# Fitting a helical minibinder to carbon monoxide dehydrogenase

This site on a bacterial carbon monoxide dehydrogenase poses a problem of mixed chemistry. Nonpolar side chains from strands, a loop and a helical surface lie beside lysines, a glutamate and exposed backbone. A binder has to cover the oily parts without stripping water from polar groups that it cannot compensate.

Target sequence: MKFTQSAQIPVAREPLWDFLMDVPKVAQSLPGVESVSKIDDTTYQGALKVRVGPISLNLQGKIIVEEQNKQNWRAALRAEAKDRMAAGAVNGKTSMTLKELDANQTELLVETDVNILGKIGEFGQPIIRKKADSMLKEFVENIKKQLTGK

Starting binder, 84 residues: SLSPEEKRQKKIAKLEDKLDDAELSLMVAEHFYGIYKKAVKNPGGLSEKKKAENKRALAKMKSAKKEYKAEIKVTEAKLKVLQQ

A model of the two together, with the target as the first chain:
Amino acid sequence: MKFTQSAQIPVAREPLWDFLMDVPKVAQSLPGVESVSKIDDTTYQGALKVRVGPISLNLQGKIIVEEQNKQNWRAALRAEAKDRMAAGAVNGKTSMTLKELDANQTELLVETDVNILGKIGEFGQPIIRKKADSMLKEFVENIKKQLTGK
Amino acid sequence: SLSPEEKRQKKIAKLEDKLDDAELSLMVAEHFYGIYKKAVKNPGGLSEKKKAENKRALAKMKSAKKEYKAEIKVTEAKLKVLQQ
Repeated sequence: MKFTQSAQIPVAREPLWDFLMDVPKVAQSLPGVESVSKIDDTTYQGALKVRVGPISLNLQGKIIVEEQNKQNWRAALRAEAKDRMAAGAVNGKTSMTLKELDANQTELLVETDVNILGKIGEFGQPIIRKKADSMLKEFVENIKKQLTGK
Repeated sequence: SLSPEEKRQKKIAKLEDKLDDAELSLMVAEHFYGIYKKAVKNPGGLSEKKKAENKRALAKMKSAKKEYKAEIKVTEAKLKVLQQ
């Protein structure tokens, strides 16, 4: 399934870019991250706890950084994760682009193409999209707090 | 420190987030309730263990639906009071 999300962050583009390129720091801003460790220059291993109503997922897997292009303010990653209890698997690609709106306002555009297997796939796109929107909102709030102290 | 109006707006924002989460949770509970209801009604050649698992899951989803609906009503009522 494919979807696009956007958010406005009250931070200048270059400091935001520098923050977003630090994968362990970015991961700690996502709700539910339990661990992140570097495997090599482009690959990270992590664990993420996600609750969607009465369903709880303990995802473990890898993140592979595929692009970090500052000239175009674009980055991309691929993720492969499984639920610890084998309830399903997630494979996906996510790209982001930063657009400067003004000196202290940046638009973050996120494009996601995800394949979800097993019981997790039974949620369907509307539920997955709503959960992703909620997670992005919390992520943005965490970044704002960390980068502005507010 | 926050002014009274700033505290009120912060409470409203937190309740709005709670409401969004509860509404999503209800959507999920309703979705899986439908799946398990069909599975319990039409078990086919499923083992007795699997049939029992589906009945337990159906009951769990039914209970979850009730809980999220109640949470939504309470949260909406709190928002109405704060937004008057």

All structures and outcomes here are computed, and none is measured. The binder's first helix supplies most of the starting interface, while its second meets the target loop at Gly53 and Pro54. Each variant is made from, and compared with, the best design so far, called the incumbent.

## 1. I35V + Y68F

Binder Ile35 grazes target Glu122, while binder Tyr68 lies against Gly53 and Pro54 and hydrogen-bonds to the Gly53 backbone. Predicted affinity shows no real departure from the starting design, which stays the incumbent. Val35 still grazes Glu122, and Phe68 keeps the loop packing without the hydrogen bond, suggesting that the hydroxyl is dispensable here.

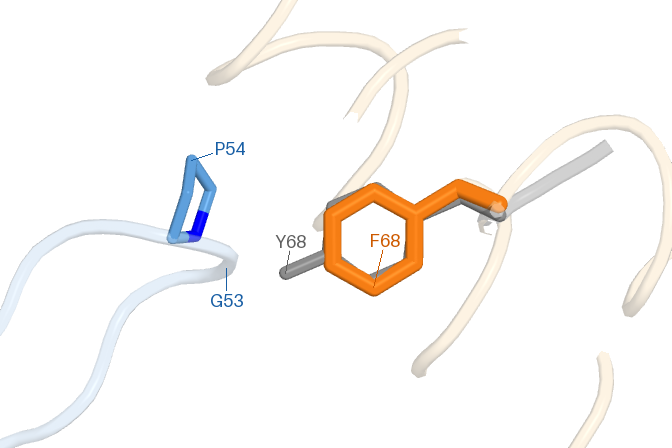
Y68F beside target Gly53 and Pro54, with the old side chain gray, the new one orange and target residues blue. These views use one predicted model apiece and draw its polar contacts as dashes; the discussion ignores those that don't recur across predictions.

## 2. V28I + F32M

Binder Val28 sits among target Val52, Pro54, Ile55, Phe123 and Ile127; one helical turn along, Phe32 touches Ile55 and Phe123. The predicted effect on binding is unfavorable. Both new residues lose Ile55, and binder Leu24 and Ala64 also give up packing. Crowding at 28 or loss of the ring at 32 could be responsible.

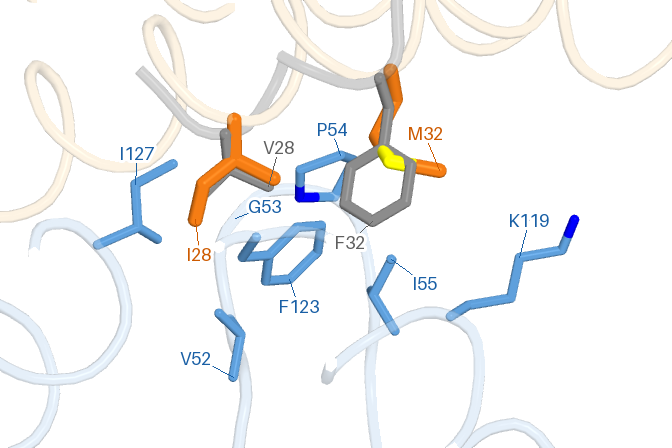
V28I + F32M among target Val52, Pro54, Ile55, Phe123 and Ile127.

## 3. H31L

His31, on the binder's first helix, touches target Glu122 and Phe123 and hydrogen-bonds to the Glu122 backbone. The takeaway is that predicted binding improves, so H31L is carried forward. Leu31 keeps both packing partners without the hydrogen bond. Perhaps that bond does not repay the cost of partly burying a polar histidine.

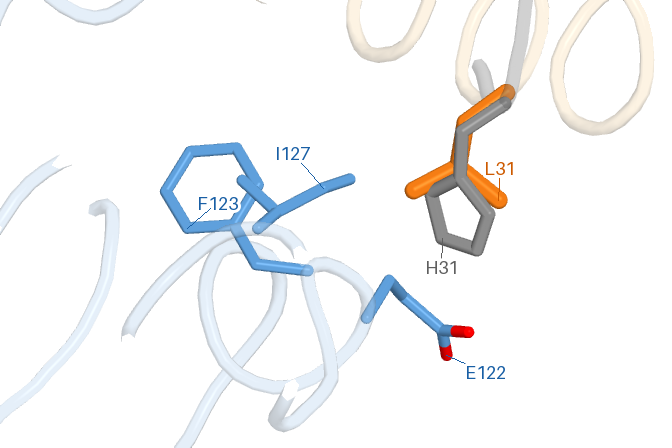
H31L beside target Glu122, Phe123 and Ile127.

## 4. K60V + M61V

On the binder's second helix, Lys60 brushes target Pro54 and Met61 rests against it. Relative to the incumbent, the pair weakens the modelled association. Neither valine keeps a lasting target contact, and binder Val28 loses Phe123. Valine is probably too short to reach the loop, and it also suits helices poorly.

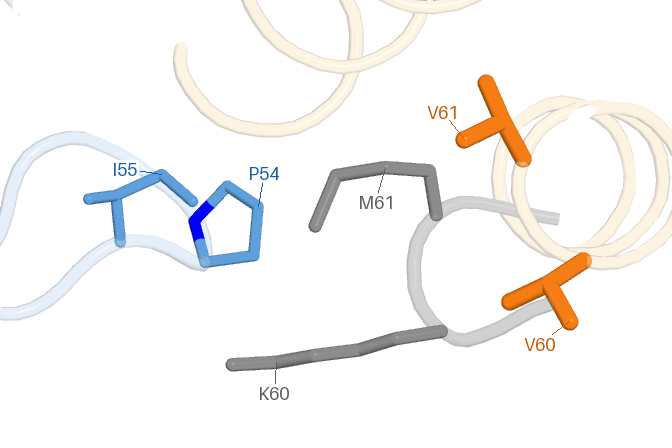
K60V + M61V near target Pro54 and Ile55.

## 5. F32Y + K60M

Binder Phe32 contacts target Ile55, Lys119 and Phe123, while Lys60 skims target Pro54. There is reason to expect weaker binding. Tyr32 retains Ile55 and Phe123 and hydrogen-bonds to the Lys119 backbone, whereas Met60 finds no stable partner. Desolvating the hydroxyl may cost more than the bond returns, though removing the lysine could also matter.

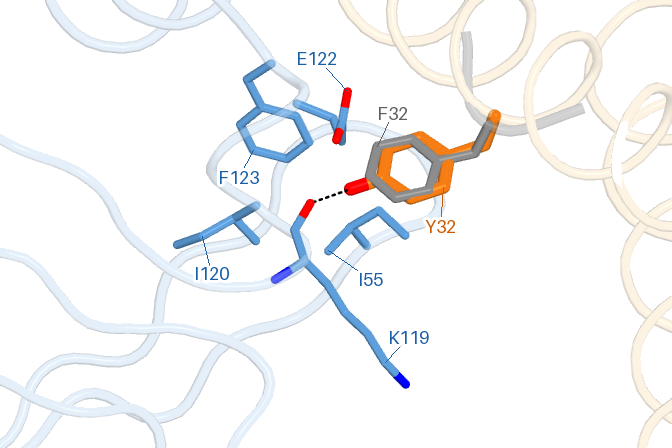
F32Y among target Ile55, Lys119, Glu122 and Phe123.

## 6. D17T + V28T

Binder Asp17 forms a salt bridge with target Lys137, and Val28 occupies the nonpolar patch between target Val52 and Phe123. Predicted affinity improves over the incumbent, and both substitutions are kept.

Thr17 hydrogen-bonds to Lys137. Thr28 releases Ile127, which binder Leu31 now touches, while binder Met27 gains target Lys130 and Met61 gains Ile55. Threonine is close to valine in shape, so the benefit may come from subtle reseating of the helices. This variant alone cannot apportion the credit.

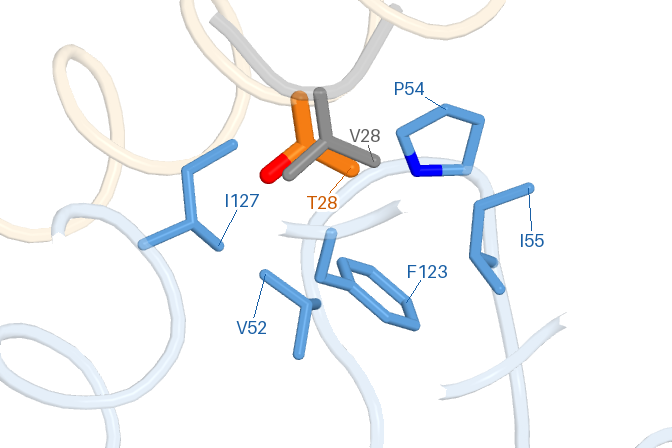
V28T among target Val52, Pro54, Ile55, Phe123 and Ile127.

## 7. D21E + A57M

Binder Asp21 only just reaches target Ser134, and binder Ala57 has no persistent contact. The computed effect on binding is essentially null, and the incumbent stands. Glu21 remains marginal, while Met57 merely brushes target Ile55. The longer side chains apparently bury little extra surface.

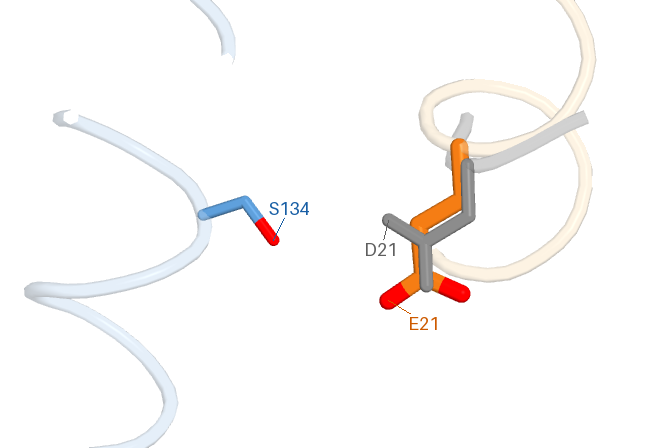
D21E near target Ser134.

## 8. L31R + L82A

Binder Leu31 lies against target Phe123 and Ile127; Leu82, near the binder's C terminus, does not engage the target. Here predicted binding improves, and both substitutions enter the incumbent.

Arg31 packs against Glu122, Phe123 and Ile127 and hydrogen-bonds to the backbones of the first two. Its hydrocarbon stem can stand in for leucine while its guanidinium donates to carbonyl oxygens. That is the likelier source of the gain, since Ala82 makes no lasting contact, but neither substitution is tested alone.

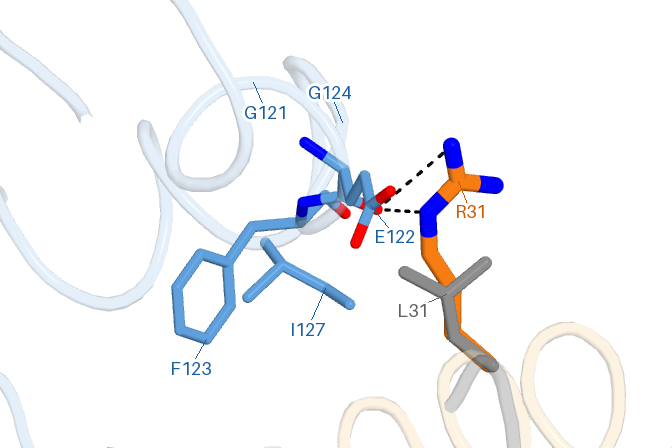
L31R beside target Gly121 through Gly124 and Ile127.

## 9. T28L

Binder Thr28 now nestles against target Val52, Pro54 and Phe123. Relative to the incumbent, leucine greatly weakens the predicted association. Leu28 trades Val52 for Ile127, the binder shifts on the target, and binder Leu24 loses Val52 and Lys131. The larger side chain seems to lever the helix out of its seat.

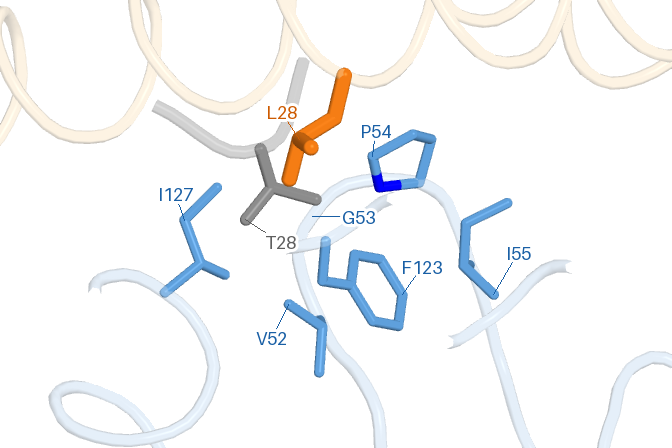
T28L among target Val52, Pro54, Phe123 and Ile127.

## 10. E76K

Glu76, on the binder's second helix, has no regular target partner. Binding is expected to be neither stronger nor weaker, and the incumbent remains. Lys76 is equally uninvolved, so this charge reversal is probably too remote to matter.

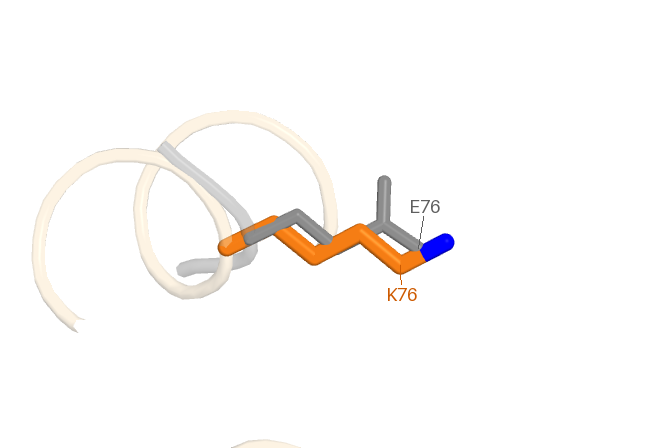
E76K, with no target residue close enough to draw.

## 11. R31M + I35H

Binder Arg31 bonds to the backbones of target Glu122 and Phe123, and binder Ile35 now leans on Glu122. Predicted affinity declines steeply from the incumbent. Met31 preserves arginine's packing partners but cannot donate its hydrogen bonds, and His35 only grazes target Lys119 and Glu122. The missing bonds are a plausible cause, confounded with poorer packing at 35.

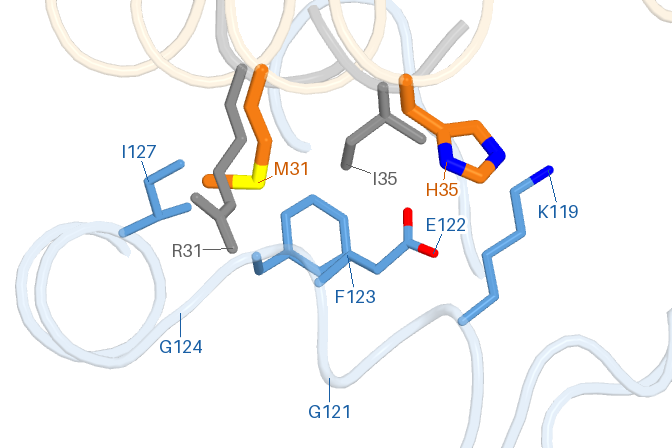
R31M + I35H near target Lys119, Glu122, Phe123 and Ile127.

## 12. L24F + Y68Q

Binder Leu24 contacts target Val52, Ile127, Lys130 and Lys131, while Tyr68 covers the Gly53–Pro54 loop. The modelled effect on binding is strongly unfavorable. Phe24 keeps the same neighbours, but Gln68 lets go of the loop. Losing that aromatic cover may explain the result, although extra bulk at 24 could contribute.

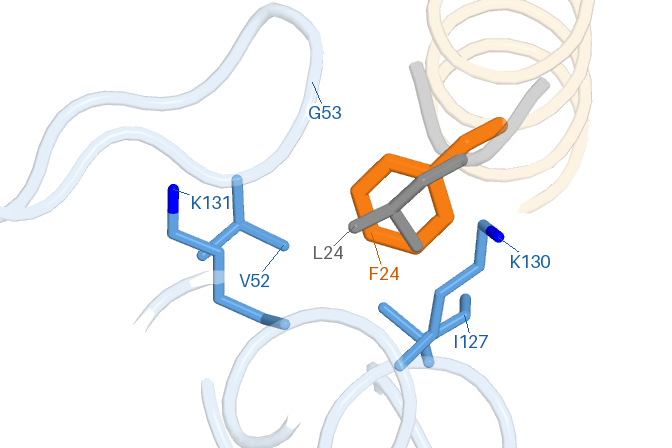
L24F among target Val52, Ile127, Lys130 and Lys131.

## 13. L24F + F32Y

Binder Leu24 bridges target Val52 and the helical surface, and binder Phe32 touches Ile55, Glu122 and Phe123. The takeaway is that predicted binding deteriorates sharply. No reliable bound arrangement emerges, so contacts cannot explain why. Each substitution has appeared in another unfavorable pair, but neither has been isolated.

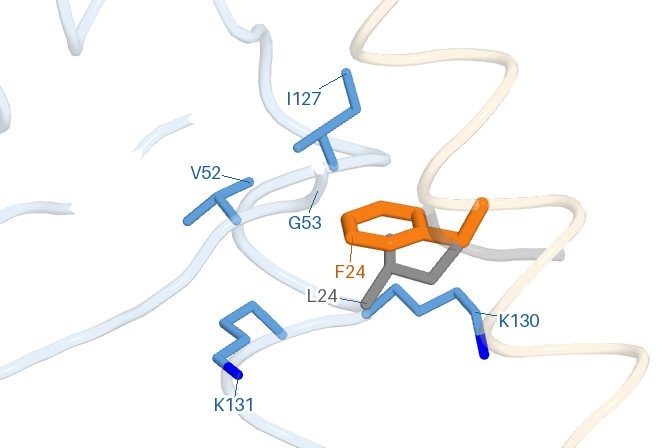
L24F with target Val52, Gly53, Ile127, Lys130 and Lys131.

## 14. T28V

This substitution restores the starting valine where binder Thr28 meets target Val52, Pro54 and Phe123. Relative to the incumbent, it greatly weakens the computed association, showing that threonine itself matters in this background.

Val28 keeps those partners and adds Ile127, while binder Tyr68 loses its hydrogen bond to Gly53. That bond seemed dispensable in variant 1, so the contacts do not readily explain so large an effect.

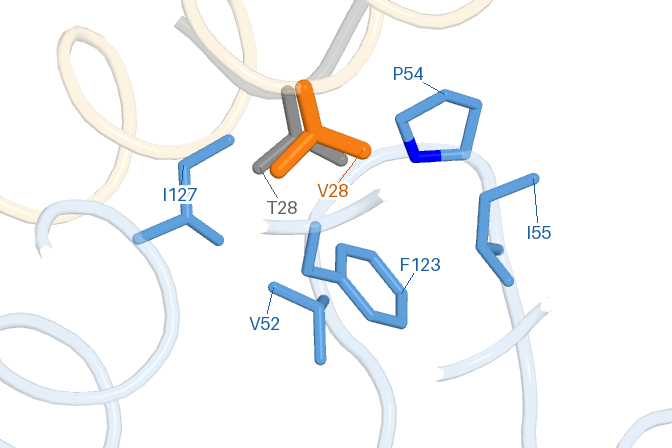
T28V among target Val52, Pro54, Ile55, Phe123 and Ile127.

## 15. M27E + T28M

Binder Met27 rests on target Ile127 and Lys130, next to Thr28 in its nonpolar patch. There is reason to expect much weaker binding. The binder's placement is too uncertain for contacts to be read. Methionine may overfill position 28, and glutamate may bring charge too close to Ile127.

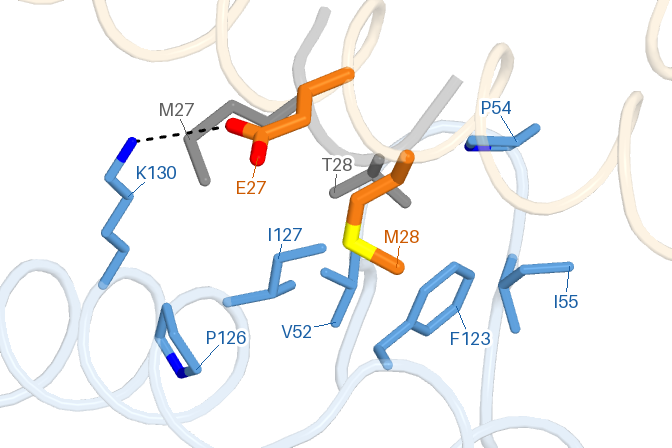
M27E + T28M near target Val52, Pro54, Phe123, Ile127 and Lys130.

## 16. L24V + Y68K

Binder Leu24 spans target Val52, Ile127, Lys130 and Lys131, and Tyr68 holds the target loop. Predicted affinity falls far below the incumbent's. Val24 reaches only the lysines, and Lys68 has no lasting contact. Although binder Lys60 gains Pro54, losing nonpolar packing on both helices probably outweighs it.

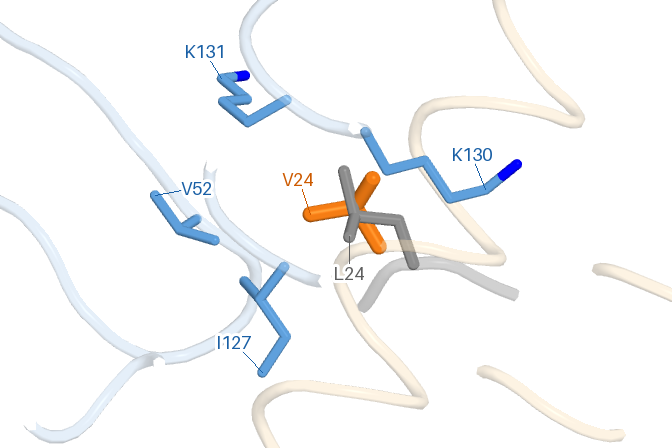
L24V beside target Val52, Ile127, Lys130 and Lys131.

## 17. L24A + I35W

Binder Leu24 fills the space by target Val52 and Ile127, while Ile35 touches target Glu122. The predicted effect on binding is severely unfavorable. The model yields no trustworthy complex. A cavity left by alanine and crowding by tryptophan are both possible, but remain conjecture.

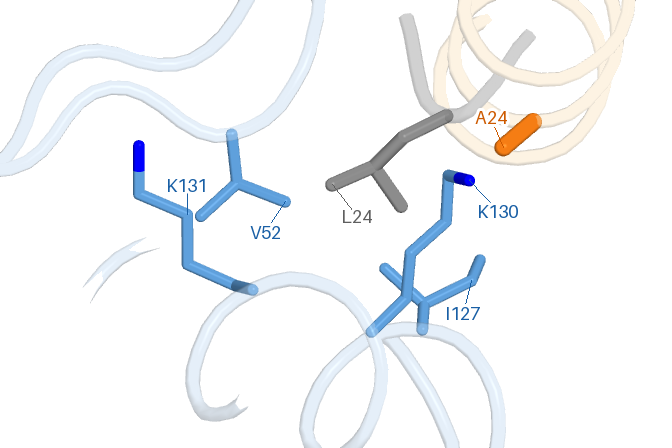
L24A with target Val52, Ile127, Lys130 and Lys131.

## 18. T28L + R31G

Binder Thr28 and Arg31 both contact target Phe123, with arginine also bonding to the target backbone. Here modelled binding deteriorates drastically. Leu28 loses Pro54 and gains Gly53 and Ile127, Gly31 scarcely reaches Phe123, and binder Leu24 loses Val52 and Ile127. T28L is already unfavorable alone; glycine probably adds to the damage by removing side-chain contacts and loosening the helix.

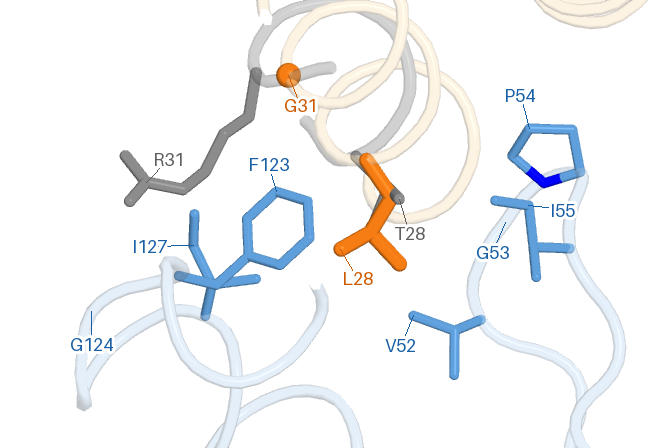
T28L + R31G among target Val52, Gly53, Pro54, Phe123 and Ile127.

## 19. L24D

Binder Leu24 touches both nonpolar target residues, Val52 and Ile127, and charged ones, Lys130 and Lys131. Relative to the incumbent, aspartate greatly weakens the predicted association.

Asp24 keeps Ile127 but loses Val52 and Lys131. It forms a salt bridge with Lys130, as do binder Asp20 and Asp21. Binder Arg31 gains a salt bridge to Glu122 but loses its bond to the Phe123 backbone. These ion pairs, which compete with water, apparently cannot replace leucine's packing.

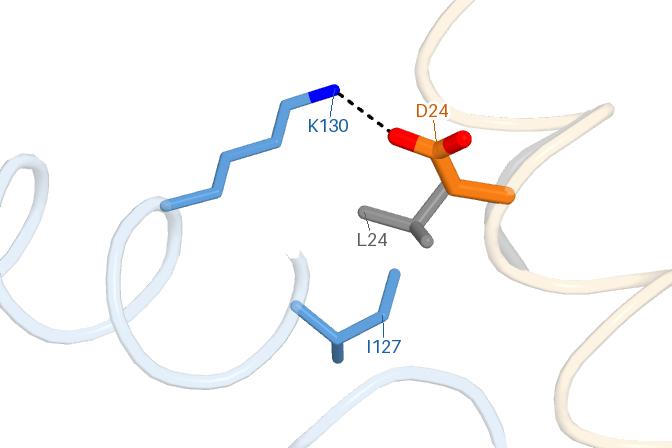
L24D beside target Ile127 and Lys130, with the old binder superimposed on the new pose.

## What the target wants

The best design is variant 8, which differs from the start by D17T + V28T + H31R + L82A. Its predicted binding is far better, and its interface is modelled with confidence.

Final sequence: SLSPEEKRQKKIAKLETKLDDAELSLMTAERFYGIYKKAVKNPGGLSEKKKAENKRALAKMKSAKKEYKAEIKVTEAKLKVAQQ

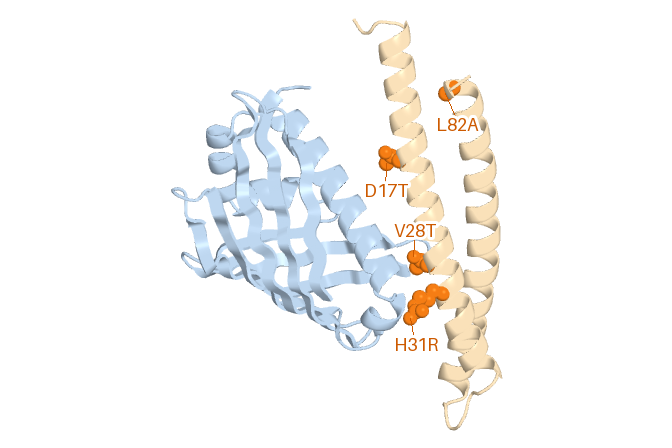
The whole final complex, with the target pale blue, the binder pale orange and side chains that differ from the start as orange spheres.

The predictions favor an interface built around binder positions 24, 28 and 31. At 24, they favor leucine, reaching target Val52 and Ile127. At 28, they prefer threonine even to similarly shaped valine, despite the nonpolar surroundings. At 31, they favor arginine, which combines packing with hydrogen bonds to the Glu122 and Phe123 backbones, though the evidence comes from paired substitutions.

Around this core, the favored binder keeps Met27 against target Ile127 and Lys130, Phe32 against Ile55 and Phe123, and Thr17 bonded to Lys137. Its second helix covers the target loop with a long nonpolar side chain at 61 and an aromatic ring at 68. These preferences also rest on pairs.

The predictions argue against extra bulk at 28, negative charge at 24, and side chains that leave target Pro54 less covered. Above all, they disfavor trading well-fitted nonpolar packing for salt bridges to the nearby lysines.